# Mutating a minibinder against a Hyphomicrobiales integron protein

A tryptophan on a β-strand is the most distinctive residue of this site, which also includes a tyrosine in an acidic loop and the end of the chain. The target is a Hyphomicrobiales protein annotated as Integron, possibly a single domain of it, and the binder is a 65-residue helical minibinder. All structures and outcomes here are computed, and none is measured in a laboratory.

Target: MPSSKNWIALSFVFAALVCQEEAAAQSYIDVPVMVGGSSDYDACWGYGQVIGLDPNGDGFLSVRSGPGGRQFSEISRVFNGQVVAICDESGPWLAVVYEPGHDLTQCGVSTSWPIRQPYTGPCRYGWVHSRYVHIIAG

Starting binder: MSEEERARMFEEFMREAKKFIAENGKFPKEDFEKLFAKVAKEFGVSPDDPRLKMHFKKEFRKAMQ

Folding the sequences together gives this model.
């Protein structure tokens, strides 16, 4: 069984200030949000902002457990103004990493992750439909 | 910009990127940005277009896998 010291040391390999203890990270996903794969580039491709949700409708954008609607579960909801890191795509679905609000620095995806891997940092992650995501940085 | 014109722009970008990698052994983010801006100007489009830049990052990553 791994010791707590070994777990803490693995957490420290992430350059983004490391969560010395992993907070209650999101554990459920059907299709992982893959990040990284180069020592030359940030872990994710760019940033988007949720816009265009109808305030007279439900007013939210569903975050799914995989790249699709009914075939995957809703695992969270985001609202107009939410900033997301865009890390992958599958058809019209974007794999995103985010934290409520606009400041994603604690997510660690603005640094390189040399090995392509599922996101295991402290932020939320999942799949959102690209229709409501305006690209704000590439 | 049409899909055809975007594809031609990307082909030119890739030609230059592969040459850079062959000469230098790597292709840092800063050089990616410089090359994107250079090719954008050659094609008469904004070098500051975030959607086009992200598209190129995505397509470059796919092409180099």
């Amino acid at each position: 069984m791994p010791s707590s010291k070994n777990w803490i040391a693995l957490s420290f390999v992430f350059a983004a200030l490391v969560c010395q203890e992993e907070a209650a990270a999101q554990s459920y996903i059907d299709v992982p949000v893959m990040v990284g794969g180069s020592s030359d580039y940030d872990a994710c491709w760019g940033y988007g902002q949720v816009i265009g949700l109808d305030p007279n409708g439900d007013g939210f954008l569903s975050v799914r457990s995989g790249p699709g609607g009914r075939q995957f579960s809703e695992i969270s909801r985001v609202f107009n103004g939410q900033v997301v890191a865009i890390c992958d795509e599958s058809g019209p679905w974007l794999a995103v990493v985010y934290e409520p609000g606009h400041d994603l620095t604690q997510c660690g995806v603005s640094t390189s992750w040399p090995i392509r891997q599922p996101y295991t940092g402290p932020c939320r992650y999942g799949w959102v439909h690209s229709r409501y995501v305006h690209i704000i940085a590439g | 910009m049409s899909e055809e014109e975007r594809a031609r722009m990307f082909e030119e970008f890739m030609r230059e990127a592969k040459k850079f990698i062959a000469e230098n052994g790597k292709f840092p983010k800063e050089d990616f940005e410089k090359l994107f801006a250079k090719v954008a100007k050659e094609f008469g489009v904004s070098p500051d277009d975030p959607r086009l830049k992200m598209h190129f990052k995505k397509e470059f990553r796919k092409a180099m896998q």

Each mutant is made from, and compared with, the baseline, meaning the best design so far. Mutations always refer to the binder.

## 1. Pro28Gly

The Pro28Gly mutant is predicted to bind worse than the starting design. Pro28, in the loop before helix 2, only grazes the target's Asp40 and Tyr41, and the mutant has no reliable placement. Glycine loosens a backbone, but such light contacts do not explain the loss.

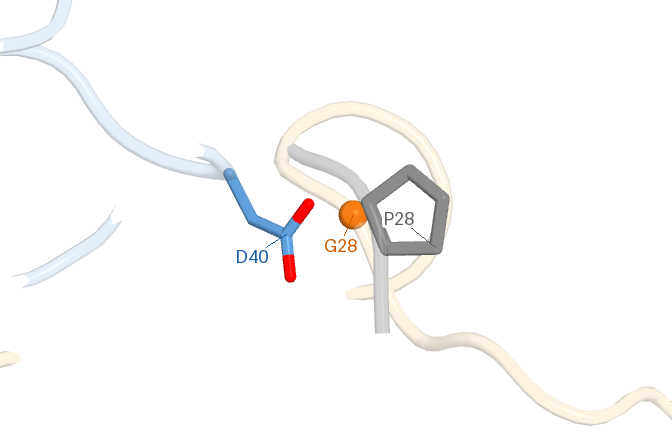
Pro28Gly beside the target's Asp40, with the old side chain in gray, the new one in orange and target residues in blue. Only one of the repeated predictions is pictured each time, with dashes for its possible hydrogen bonds; the text goes by what most predictions agree on, which may be fewer bonds.

## 2. Lys29Asp

Lys29Asp also lowers predicted binding. In helix 2, Lys29 rests against the target's Tyr41 and forms a salt bridge with Asp42. No dependable complex emerges with aspartate, probably because it brings a negative charge to an acidic loop.

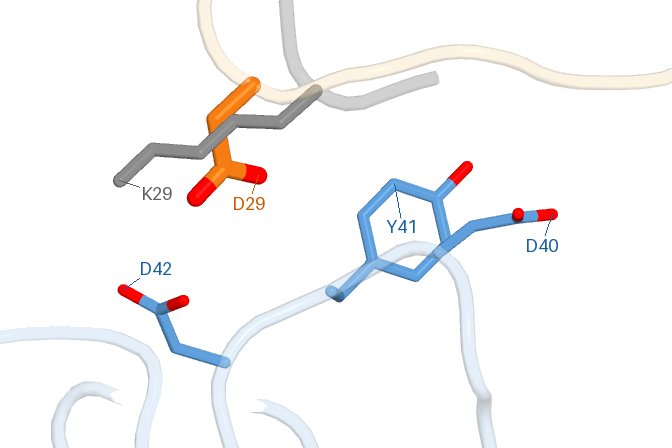
Lys29Asp with the target's Asp40, Tyr41 and Asp42.

## 3. Pro28Ser

With Pro28Ser, the binder is predicted to bind worse. A small polar residue replaces the proline at the edge of the target's Asp40 and Tyr41, and the binding mode becomes uncertain. The contacts again offer no clear cause.

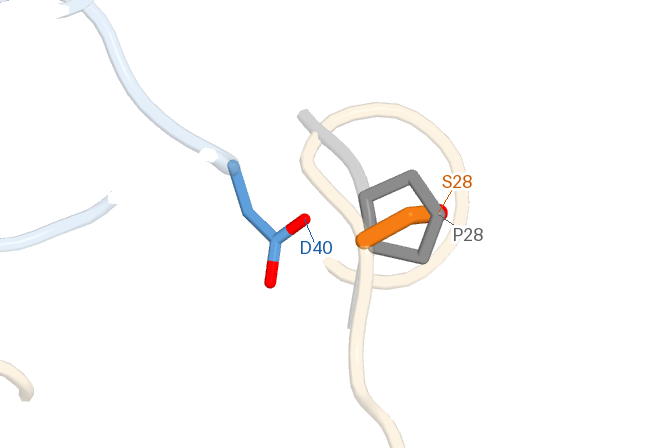
Pro28Ser near the target's Asp40.

## 4. Pro50Ile

Pro50Ile is expected to weaken binding. Pro50 lies at the start of helix 3, against the target's Ile136 and Ala137, and the mutant finds no settled position. Proline often suits the first turn of a helix, so isoleucine may disturb local shape despite being hydrophobic.

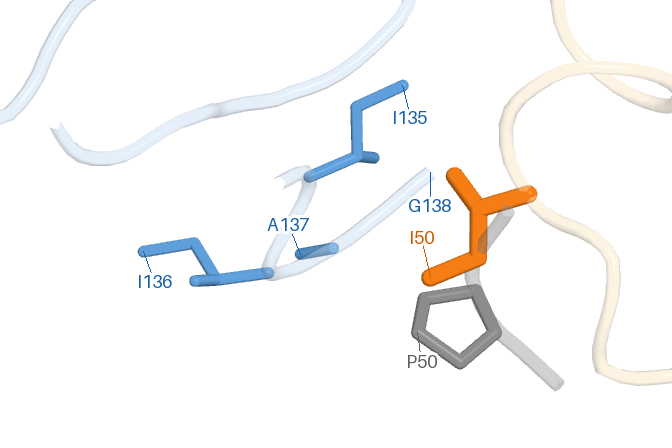
Pro50Ile beside target residues Ile135 to Gly138.

## 5. Met54Lys

Predicted binding falls with Met54Lys. From helix 3, Met54 reaches a nonpolar patch formed by the target's Trp45, Ile86, Ile135 and Gly138. The lysine mutant cannot be placed with confidence, plausibly because burying a charge there is costly.

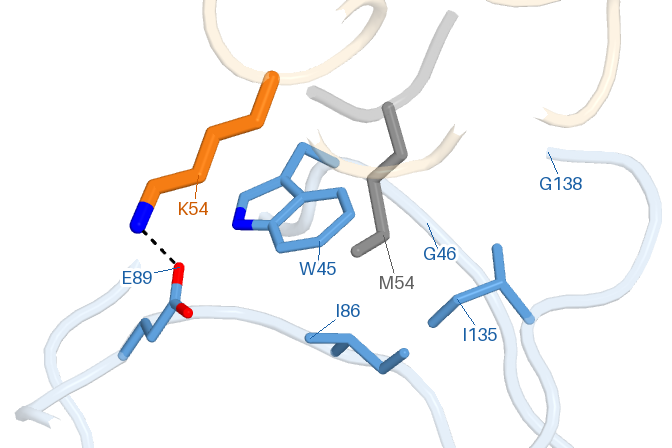
Met54Lys among the target's Trp45, Ile86, Ile135 and Gly138.

## 6. Lys58Ala

The Lys58Ala mutant is predicted to bind about as well as the baseline, and is not kept. Lys58, in helix 3, lies against the target's Trp45 and pairs with Glu89, while alanine retains only the Trp45 contact.

Elsewhere, the binder's Phe27 and Arg51 gain hydrogen bonds to the target's Asp40 and Ser130, respectively, as Pro50 and Lys53 lose their hold on the target's chain end. The salt bridge appears dispensable, or offset by these shifts.

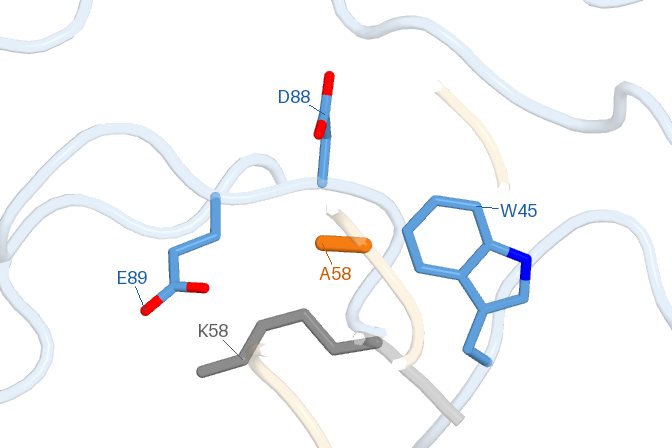
Lys58Ala with the target's Trp45, Asp88 and Glu89.

## 7. Lys57Leu

Lys57Leu gives a binder that is predicted to bind worse. Lys57, in helix 3, touches the target's last residue, Gly138, and donates a hydrogen bond to its backbone. A leucine side chain cannot make that bond, which may be why no firm binding mode remains.

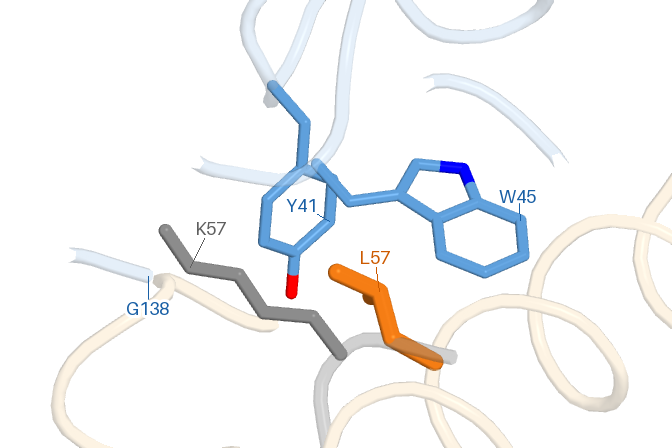
Lys57Leu with the target's Tyr41, Trp45 and Gly138.

## 8. Phe32Leu + Lys57Gly + Phe60Leu

Together, Phe32Leu + Lys57Gly + Phe60Leu reduce predicted binding. Phe32 in helix 2 and Phe60 in helix 3 both contact the target's Tyr41, while Lys57 holds Gly138. The mutant's placement is unreliable. Lost aromatic surface, the missing hydrogen bond or a glycine-weakened helix could each contribute.

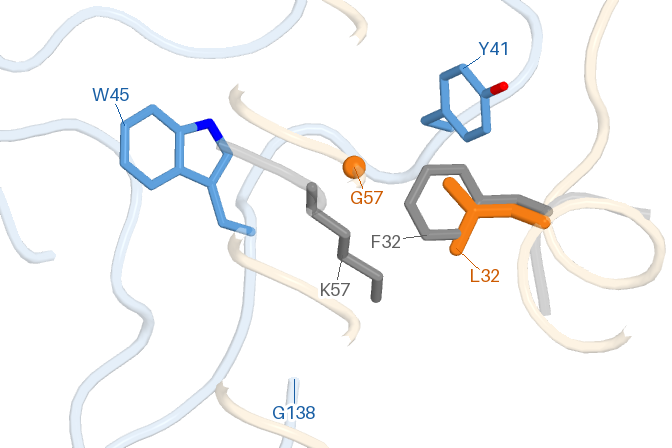
Lys57Gly and Phe32Leu, laid onto the baseline's pose, with the target's Tyr41, Trp45 and Gly138.

## 9. Phe27Tyr + Glu33Ser + Arg61Met

The mutant Phe27Tyr + Glu33Ser + Arg61Met is predicted to bind worse. In the baseline, the loop backbone at Phe27 bonds to the target's Tyr41, and Glu33 in helix 2 brushes Gly138. Arg61 in helix 3 lies on the target's Trp45 and bonds to the Gly36 backbone, though close to the like charge of Arg116.

No trustworthy complex results. Losing arginine's hydrogen bond is a plausible cause, but the mutations cannot be separated.

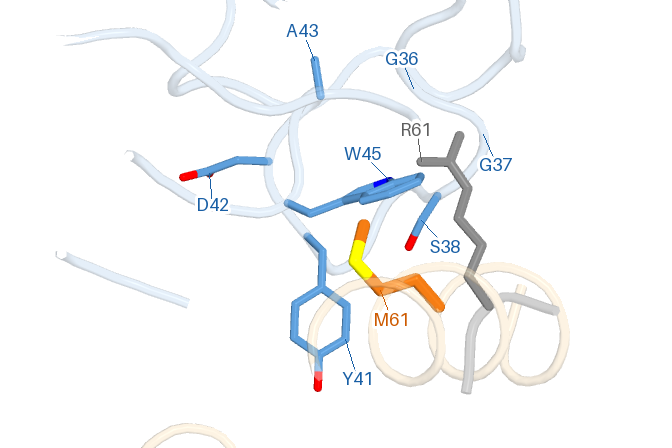
Arg61Met with the target's Gly36, Tyr41, Asp42 and Trp45.

## 10. Met54Phe

Met54Phe is predicted to bind far better and becomes the baseline. Phenylalanine keeps methionine's contacts with the target's Trp45, Ile86, Ile135 and Gly138 and also reaches Gly46. A broad, rigid ring probably fills this nonpolar patch more completely, since glycine leaves room near the strand backbone.

The binder's Phe27 gains a backbone hydrogen bond to the target's Asp40, and Arg61 now meets Tyr41. The gain comes even though Pro50 and Lys53 draw away from the target's chain end and Glu59 approaches the like-charged Glu89.

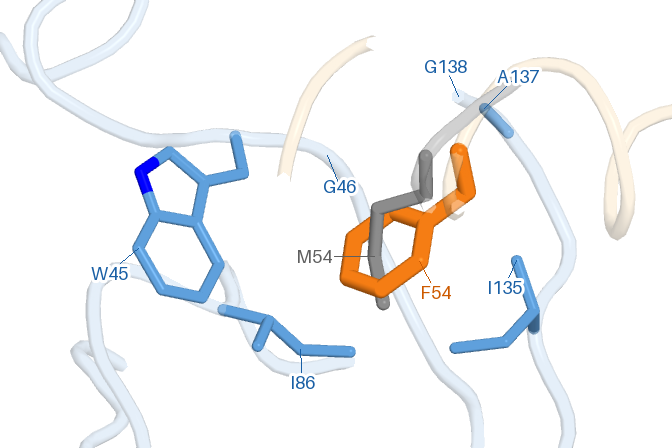
Met54Phe with the target's Trp45, Gly46, Ile86, Ile135 and Gly138.

## 11. Phe32Met + Pro50Tyr + Phe54Thr

Predicted binding is far worse for Phe32Met + Pro50Tyr + Phe54Thr. The mutations remove Phe32's ring from the target's Tyr41, enlarge a residue that only skims Ile135 to Gly138, and put a small polar side chain at the nonpolar patch. The binding mode is left unresolved. Phe54Thr is a likely contributor, though it is not tested alone.

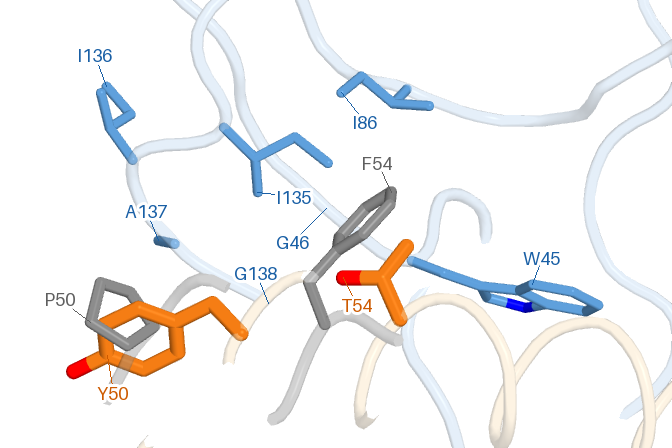
Phe54Thr and Pro50Tyr with the target's Trp45, Ile86 and Ile135 to Gly138.

## 12. Lys58Ile

Lys58Ile is predicted to bind worse. Isoleucine gives up lysine's Trp45 contact and Glu89 salt bridge on the target, and instead lies against the acidic Asp88 and Glu89. The binder's Phe60 and Arg61 leave the target's Tyr41, and Arg61 loses a hydrogen bond to the Asp42 backbone. New contacts from Pro50 and Arg51 to the target's Ile135, and from Phe54 to Asp88, do not compensate.

Since alanine is tolerated in the earlier baseline, the branched side chain may matter more than the lost charge, perhaps by shifting helix 3.

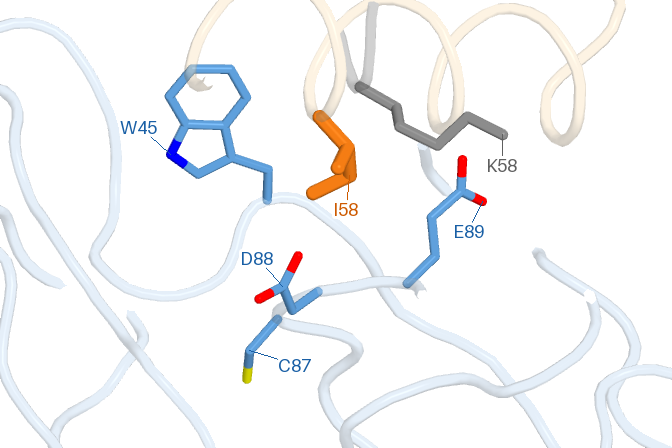
Lys58Ile with the target's Trp45, Asp88 and Glu89.

## 13. Pro28Ala + Lys58Tyr + Lys62Glu

Combining Pro28Ala + Lys58Tyr + Lys62Glu yields a mutant predicted to bind far worse. Pro28 makes little contact, but Lys58 and Lys62 in helix 3 each flank the target's Trp45 and pair with Glu89. No convincing placement survives. Removing both positive charges and adding a negative one near Glu89 is probably unfavorable, although no single mutation can be blamed.

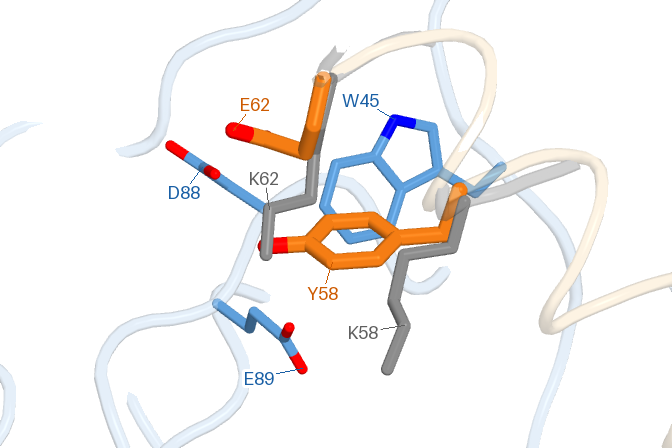
Lys58Tyr and Lys62Glu, laid onto the baseline's pose, with the target's Trp45, Asp88 and Glu89.

## 14. Phe27Tyr + Phe54Leu + Lys62Pro

Phe27Tyr + Phe54Leu + Lys62Pro causes a large drop in predicted binding. In the baseline, Phe27's backbone bonds to the target's Asp40 and Tyr41, Phe54 covers the nonpolar patch, and Lys62 pairs with Glu89. The mutant's position is indeterminate. Leucine may underfill the patch, and proline both removes a charge and tends to break helices, but their shares are unknown.

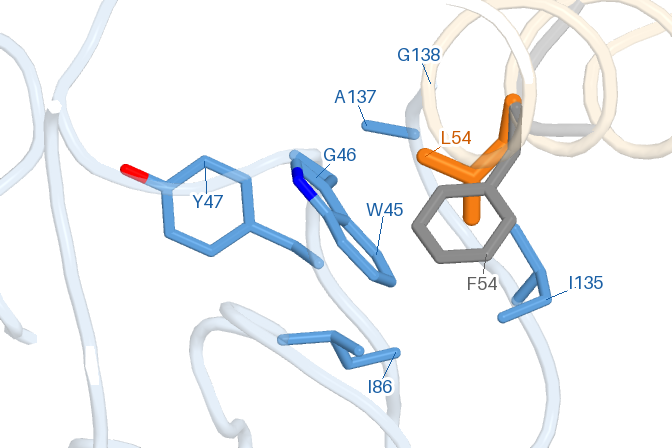
Phe54Leu, laid onto the baseline's pose, with the target's Trp45, Gly46, Ile86 and Ile135.

## 15. Phe27Leu + Pro28Gly + Arg51Gln

The mutant Phe27Leu + Pro28Gly + Arg51Gln is predicted to bind better and is carried forward. Leu27 keeps the backbone hydrogen bond to the target's Tyr41 but loses the one to Asp40. Gly28, which unlike proline has a backbone NH, also bonds to Tyr41. In helix 3, Arg51 only grazes the target's His134 and Ile135, whereas Gln51 hydrogen-bonds to His134 and the Ile135 backbone.

The binder's Lys26 gains a salt bridge with the target's Asp40, Arg61 bonds to the Cys44 backbone, and Gln65 loses a hydrogen bond to Arg116. Credit belongs to the set. Pro28Gly alone is unfavorable in the starting design, so its effect may depend on the surrounding sequence.

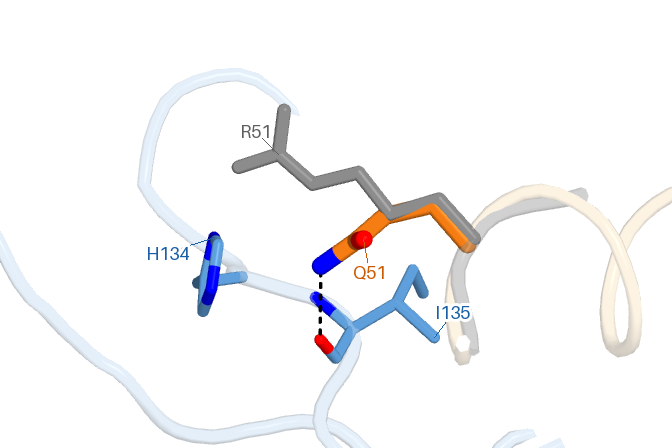
Arg51Gln with the target's His134 and Ile135.

## 16. Gln65Arg

Gln65Arg improves predicted binding and is retained. Gln65, the binder's last residue, makes only slight contact with the target's Arg116, while arginine forms a salt bridge with Asp88. That attraction apparently outweighs the nearby positive charge of Arg116.

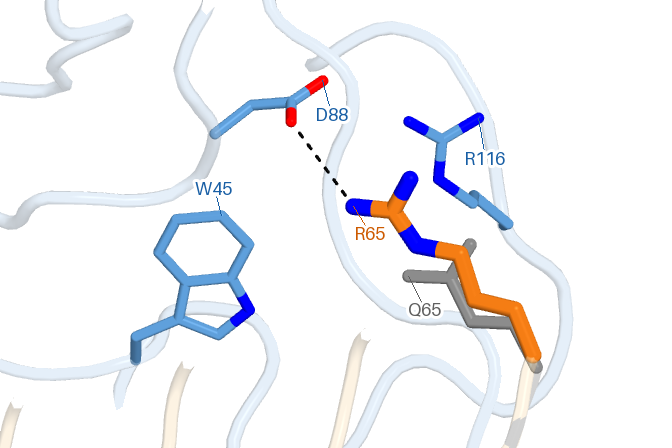
Gln65Arg with the target's Trp45, Asp88 and Arg116.

## What this target favors

The best design carries Phe27Leu + Pro28Gly + Arg51Gln + Met54Phe + Gln65Arg. It is predicted to bind far better than the start, with a confidently modelled interface.

Final binder: MSEEERARMFEEFMREAKKFIAENGKLGKEDFEKLFAKVAKEFGVSPDDPQLKFHFKKEFRKAMR

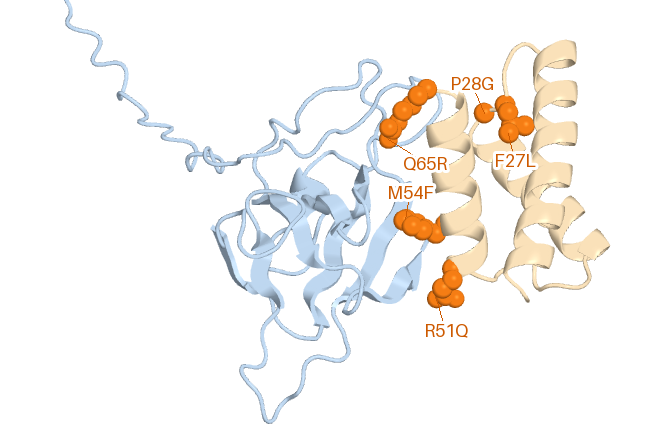
The final complex, with the target in pale blue, the binder in pale orange and side chains that differ from the start as orange spheres.

The predictions most clearly favor an aromatic ring at binder position 54, covering the target's Trp45, Gly46, Ile86 and Ile135. The target's Tyr41 is the other center, enclosed by Lys29, Phe32, Phe60 and Arg61 and hydrogen-bonded by the backbone at 27 and 28.

Around these centers, the modelled interface favors positive residues facing the target's acids: Lys26 at Asp40, Lys29 at Asp42, Lys62 at Glu89 and Arg65 at Asp88. Hydrogen-bonding side chains suit binder positions 51, 57 and 61. The support is firmest for 29, 57 and 65, which are mutated singly, while Lys58 can give way to alanine in the starting design.

The predictions disfavor a charge at 54, an acid at 29, leucine at 57 and isoleucine at 50 or 58. Replacing Pro28 alone is also unfavorable in the starting design, and glycine there is favored only as part of a combination.